# Fitting a nanobody to a DUF3990 domain-containing protein

The site on this DUF3990 domain-containing protein posed a mixed chemical problem. Nonpolar side chains on a helix and an adjoining loop lay among aspartates, a glutamate and lysines. Burying nonpolar surface generally helps binding, whereas stripping water from a charge is costly unless it finds a partner.

Target sequence: MQKEWGDIGMTLYHGTNADFDRISLTIGQRHKDFGRGFYLTPDRKTSVRMAQKKARLFGGTPTLITYELDKAALTSDLKIKRFPKTATVEWLLFIDANRDRKYDLPIHDYDIIIGPIANDGVVLQLTNYREGIYSPEEAARLLQDRYLDQQYYFGTERALRFLHKTNVEIV

Starting nanobody (VHH) sequence: QLQLVESGGGLVQAGGSLRLSCTASGSTFVMGWFRQGPGKEREFVASILVDDGNTYYVDSVKGRFTISRDNAKNTLYLQMNSLKSEDTAVYYCAAIGVGPGQRGEHWGKGTRVTVSS

Structure prediction before any mutation:
Amino acid sequence: MQKEWGDIGMTLYHGTNADFDRISLTIGQRHKDFGRGFYLTPDRKTSVRMAQKKARLFGGTPTLITYELDKAALTSDLKIKRFPKTATVEWLLFIDANRDRKYDLPIHDYDIIIGPIANDGVVLQLTNYREGIYSPEEAARLLQDRYLDQQYYFGTERALRFLHKTNVEIV
Amino acid sequence: QLQLVESGGGLVQAGGSLRLSCTASGSTFVMGWFRQGPGKEREFVASILVDDGNTYYVDSVKGRFTISRDNAKNTLYLQMNSLKSEDTAVYYCAAIGVGPGQRGEHWGKGTRVTVSS
């Protein structure tokens, strides 16, 4: 469970349109791949682009917030799920279920989830799956060689205690 | 269409045990149990992810109920121990189906559990 954590990024970024002191687990509409929660990425460039986009769309100042994830999270009693960096059937079914908010059945109770970000190409294949054009296996196969940016989902207050803001900058 | 058939409900004394079963007719991604007690809203009890076996429970049943699945039989179980009168309810199997004609949330007809004092 814990032996393959060596490539997990400890420096994580959040791109936004304003600084904040308290993380809200009810915000992050574009990052519903793993459900409602707080989403970070180890990719600074992706977060800078998100900050600039949010400022253009919603006003405010393009702001990059840097967090350090305490390594103690990895040896804690947190429920942590890690997907492969590439599209898999398991990942596609998981994000499909989480993105469809009309289901009553809760999908998961993970504290932290690490996995790919669904980009526009992934969303297209999800739509094809939803419409019955592709099986989940066909959709995953079409995406298997595609580079996907990564995200870290924090779904609980327990998980947030391991995040520490270390910097705020205008970008 | 994905079919879910529950069994195993009945009358049991407080402190006793009961095991519910639910057989699915097709592929599922998530299976779980809800319950609806007299005069109450339907509430979530437990769920299991088919692929990795991760389980999730409402707090009131943690340590007393165990959800599990037999992949070969496509059958979901709920082992209910240390039963209390407040566990009296109709228990519903629910699942999120996979594949053509089976995608989406599906429900069984329910099985009644009565816990007597």

Residues were numbered sequentially along each chain, not by an antibody scheme. All structures and changes in binding were computed, not measured. Each candidate carried a script-chosen mutation and was compared with the working design, the best so far.

## 1. F29L

With F29L, in the binder's CDR1 loop, predicted affinity was higher. Phenylalanine had touched target L93, F94 and A97, while leucine kept only L93. Elsewhere, binder G99 gained a backbone hydrogen bond to target Y129, so the smaller side chain may have let the loops settle differently. The mutation was kept.

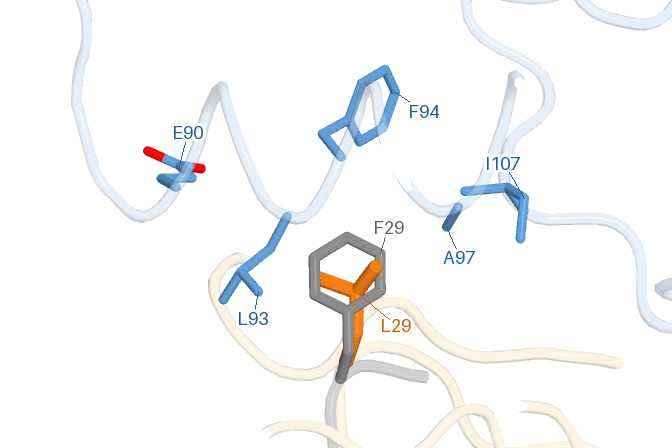
F29L beside target L93, F94 and A97, with the old side chain gray, the new one orange and target residues blue. Here and below, any dashes link polar atoms that lie close in one sampled model; the discussion ignores those that don't recur across predictions.

## 2. E105Q

E105Q, near the end of CDR3, brought a large predicted gain. Glutamate had hydrogen-bonded to the backbone of target D104 and L105, but held its negative charge near that of D104. Glutamine preserved those bonds and added packing against L105. Relief of repulsion was the likely main cause, and Q105 joined the working design.

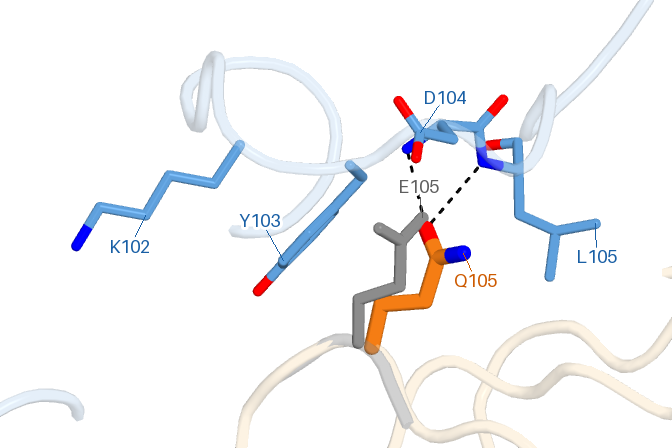
E105Q beside target Y103, D104 and L105.

## 3. D52S

D52S, in CDR2, caused a large predicted loss. Aspartate had formed a salt bridge with target K81 and a hydrogen bond to target Y110, whereas serine merely grazed target D109. Those interactions apparently outweighed the aspartate's closeness to acidic target E90, so D52 stayed.

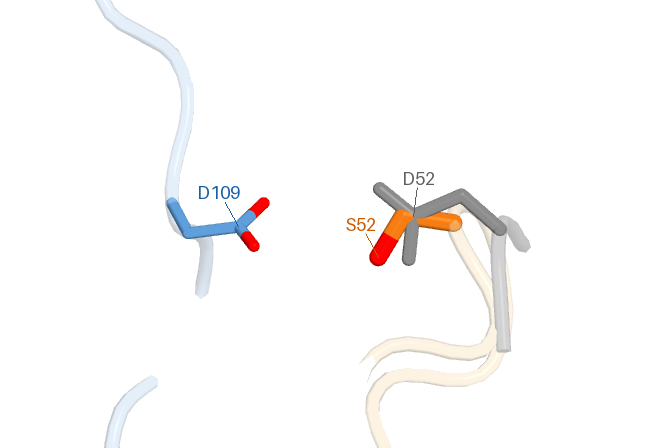
D52S near target D109, with the old binder superimposed on the new pose.

## 4. V98S

The modelled interface deteriorated sharply with V98S, in CDR3. Serine still touched target L93, as valine had, and added a backbone hydrogen bond to target Y129. The contacts did not explain the loss, though a small polar group probably covered the leucine poorly. Valine was retained.

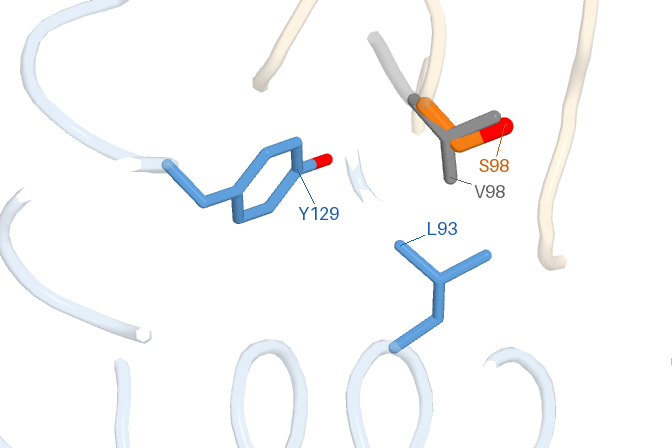
V98S beside target L93 and Y129.

## 5. L49K

Predicted affinity was much lower with L49K, in CDR2, and the mutation was dropped. Both side chains lay against target F94 and Y110, but lysine brought a charge to this aromatic patch, probably at a cost in desolvation. Binder D52 also lost its salt bridge to target K81.

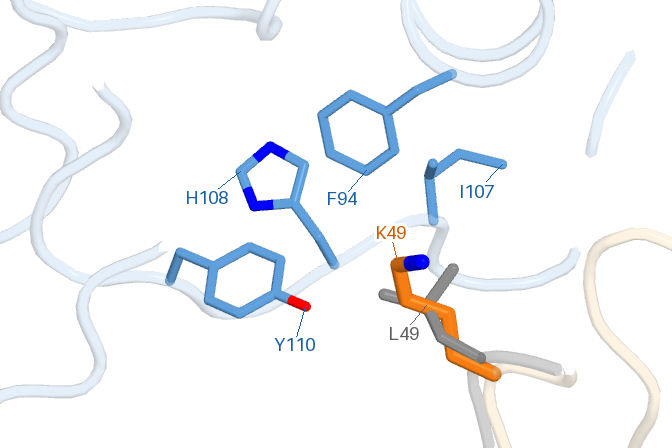
L49K beside target F94 and Y110.

## 6. G32L

G32L, where CDR1 meets the framework, gave a large predicted loss and was set aside. Glycine had only brushed target L105. The mutant could not be placed reliably on the target, so the structural cause remained uncertain.

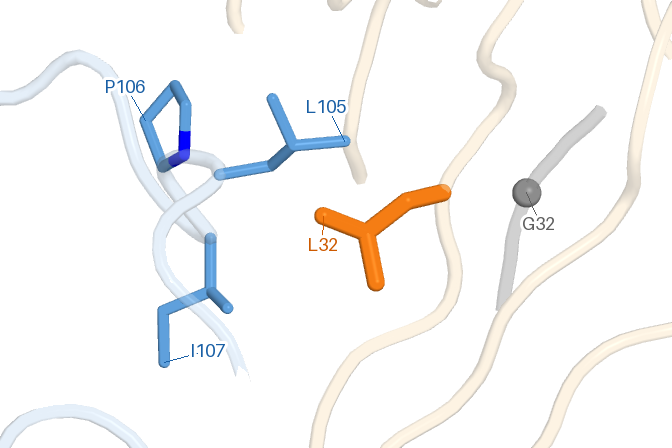
G32L near target L105, P106 and I107.

## 7. S47F

With S47F, at the base of CDR2, the modelled interface deteriorated greatly. Serine's hydrogen bond to the backbone of target P106 gave way to ring contacts with target P106, H108 and D109. Binder L49 lost touch with target F94, and binder Y56 with target P106, suggesting that the ring displaced its neighbours. Serine stayed.

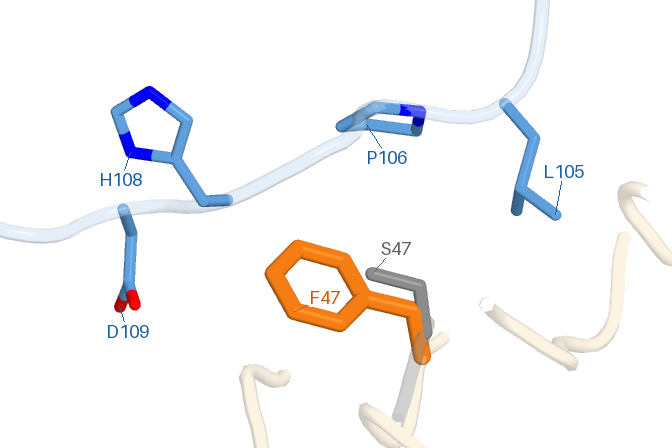
S47F beside target P106, H108 and D109.

## 8. D51F

D51F, in CDR2, produced a predicted gain. Aspartate had rested against the like-charged target E90. Phenylalanine still touched E90 and also reached target F83 and F94, while binder D52 no longer sat close to E90. Aromatic packing and reduced repulsion may both have contributed. F51 was carried forward.

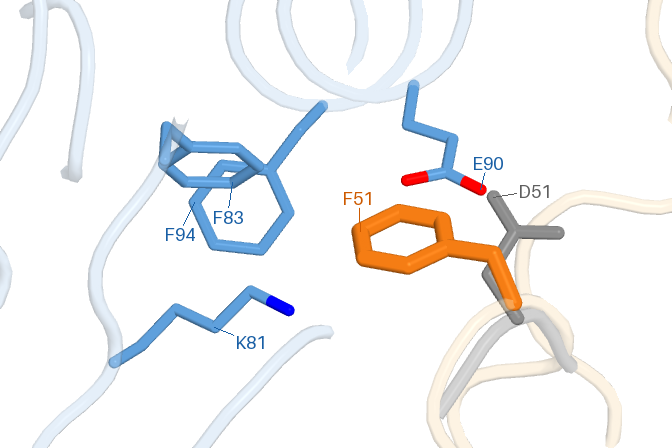
D51F among target F83, E90 and F94.

## 9. Q105R

Predicted affinity was lower with Q105R. Arginine formed a salt bridge with target D104 but gave up glutamine's hydrogen bonds to the backbone of target D104 and L105. Binder F51 also lost target F83 and F94. The charge pair seemed insufficient compensation, and glutamine remained.

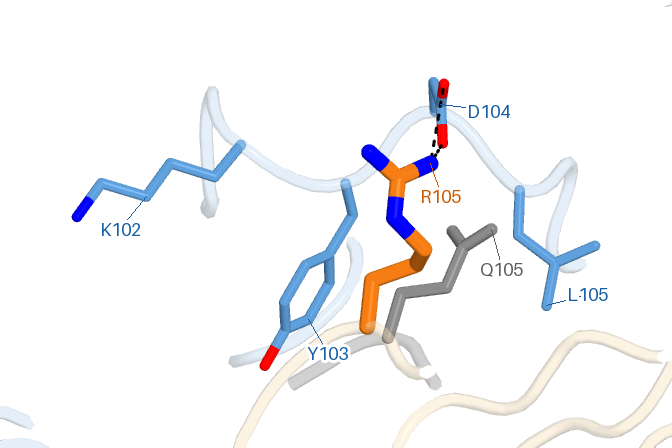
Q105R beside target Y103, D104 and L105.

## 10. G99F

G99F, in CDR3, left predicted affinity about the same. Neither residue held a steady contact with the target, so the ring presumably found nothing useful to cover. Binder Q105 lost its packing against target Y103. The mutation was not adopted.

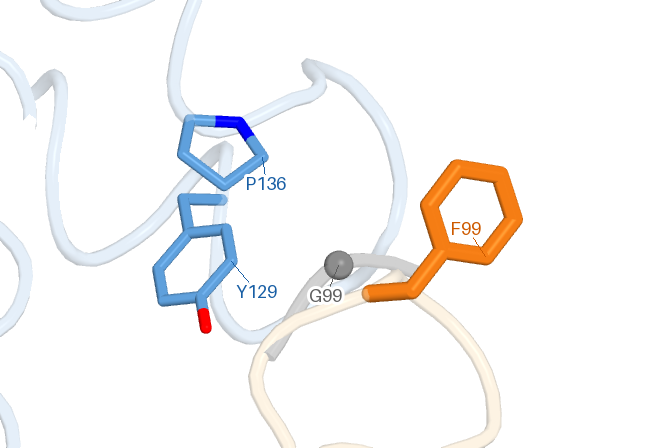
G99F with target Y129 and P136.

## 11. G32L

G32L, now made in the design carrying F51, left the modelled interface about as good as before and was not kept. Where glycine had skimmed target L105, leucine met target P106. Binder V30 and F34 lost contacts along that target loop, perhaps offsetting the addition. The contrast with candidate 6 could have reflected the changed background or the uncertainty of that earlier model.

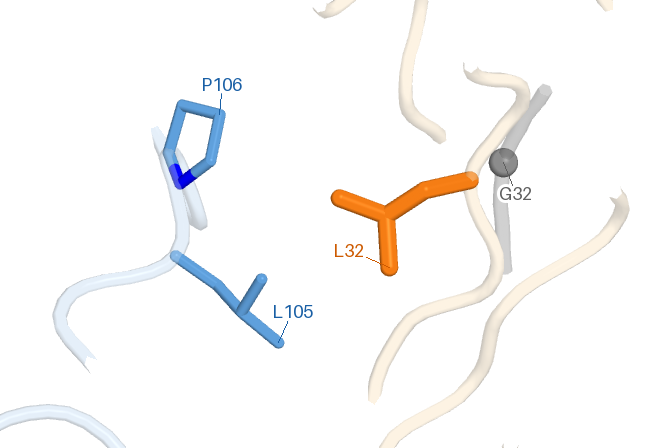
G32L beside target L105 and P106.

## 12. Q105Y

Q105Y led to a predicted loss and was discarded. Tyrosine lay against target Y103, D104 and L105 and kept the hydrogen bond to the L105 backbone. Like arginine, however, it lacked the bond to the D104 backbone, a plausible shared cause.

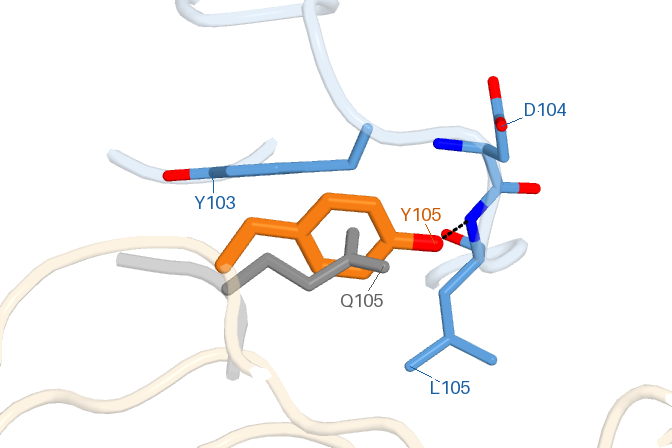
Q105Y beside target Y103, D104 and L105.

## 13. G104M

Predicted affinity was essentially unchanged by G104M, in CDR3. Glycine had grazed target Y103, and methionine made only glancing contact with target K102 and Y103, probably burying little surface. Contacts shifted elsewhere without net benefit, and glycine stayed.

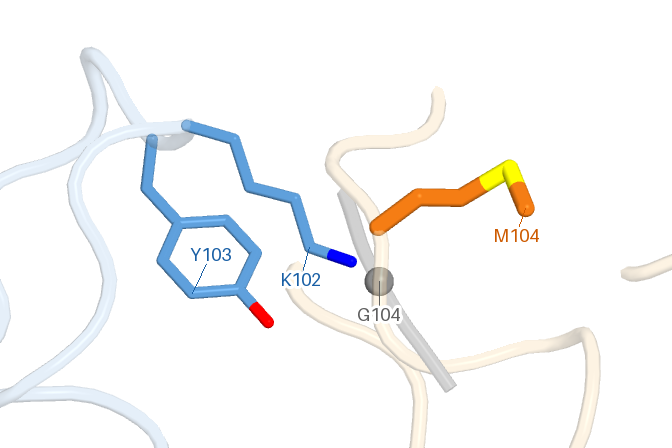
G104M near target K102 and Y103.

## 14. Q105T

Q105T gave neither a predicted gain nor a loss, so glutamine was retained. Threonine gave up glutamine's packing and its bond to target L105, but still hydrogen-bonded to the backbone of target D104. Across all the variants here, the favored combination appeared to be that bond made by an uncharged residue.

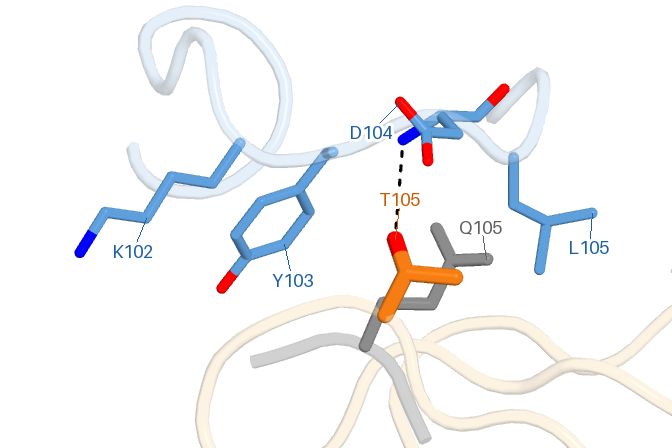
Q105T beside target Y103, D104 and L105.

## 15. G99Y

With G99Y, predicted affinity held roughly level. Unlike glycine, tyrosine reached target P136 and E137 and hydrogen-bonded to the latter, while binder I96 lost contact with target I107. These changes may have cancelled, and the mutation was not carried forward.

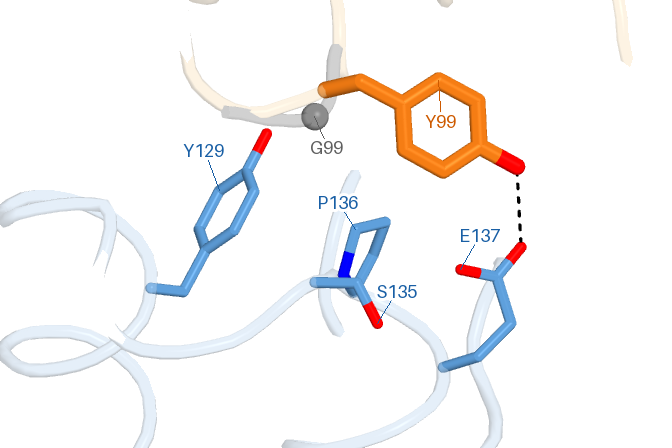
G99Y with target Y129, P136 and E137.

## 16. Y56L

Y56L, on the strand following the CDR2 loop, made no appreciable difference to the modelled interface. Leucine covered target P106 and D109 as tyrosine had, suggesting that an aromatic ring was dispensable here. The working design kept tyrosine.

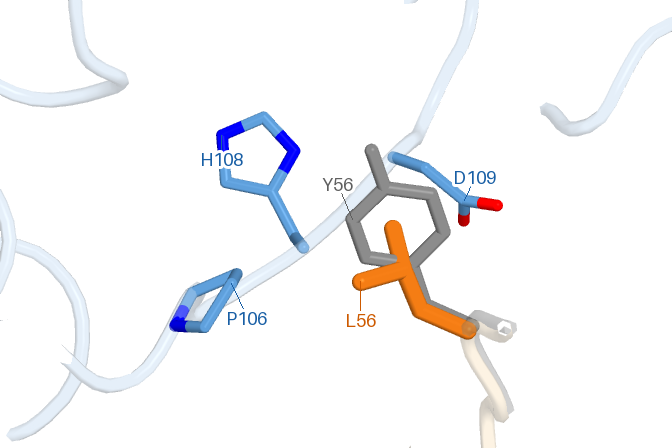
Y56L beside target P106, H108 and D109.

## 17. L49I

Predicted affinity remained similar with L49I, which was not adopted. Leucine had touched target F94 and Y110, and isoleucine kept only Y110. Taken with L49K, this suggested that nonpolar character mattered more than exact shape.

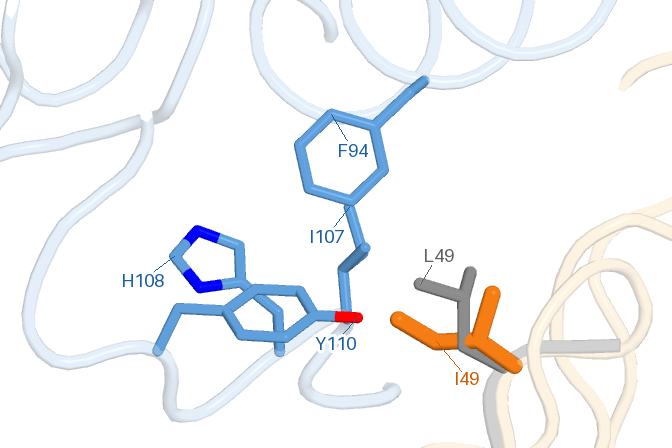
L49I beside target F94 and Y110.

## The final design and what the target favored

The best design was candidate 8, F29L/D51F/E105Q. Its predicted affinity was much higher than that of the starting nanobody, and its interface was modelled with confidence.

Final sequence: QLQLVESGGGLVQAGGSLRLSCTASGSTLVMGWFRQGPGKEREFVASILVFDGNTYYVDSVKGRFTISRDNAKNTLYLQMNSLKSEDTAVYYCAAIGVGPGQRGQHWGKGTRVTVSS

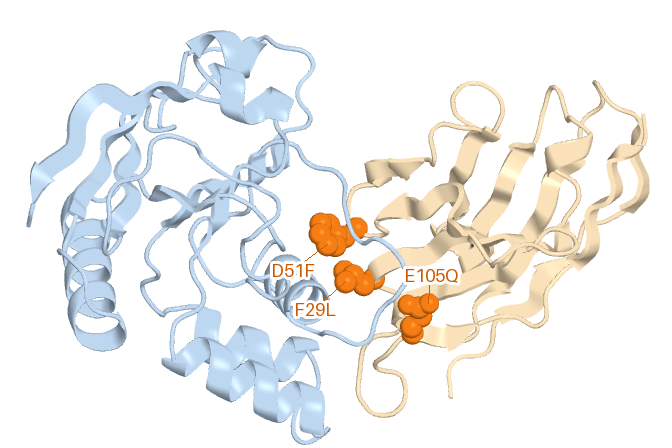
The final complex, with the target pale blue, the binder pale orange and the side chains of F29L/D51F/E105Q as orange spheres.

Against the target's nonpolar patch of F83, L93, F94 and Y110, the predictions favored hydrophobic binder residues: leucine over phenylalanine at 29, leucine or isoleucine at 49, phenylalanine at 51 and valine at 98. Binder V30, F34, F44 and I96 covered the adjoining target loop, and binder R103 paired with target D96 and D100, though none of these was varied.

The favored polar residues had specific partners. These were aspartate at binder position 52 for target K81 and Y110, serine at 47 for the backbone of target P106, and glutamine or threonine at 105 for the backbone of target D104.

On the binder, the predictions disfavored acids at 51 and 105, lysine at 49, serine at 52 or 98, and bulky replacements that sacrificed hydrogen bonds to the target backbone at 47 or 105. Enlarging the glycines at 32, 99 and 104 brought no predicted gain.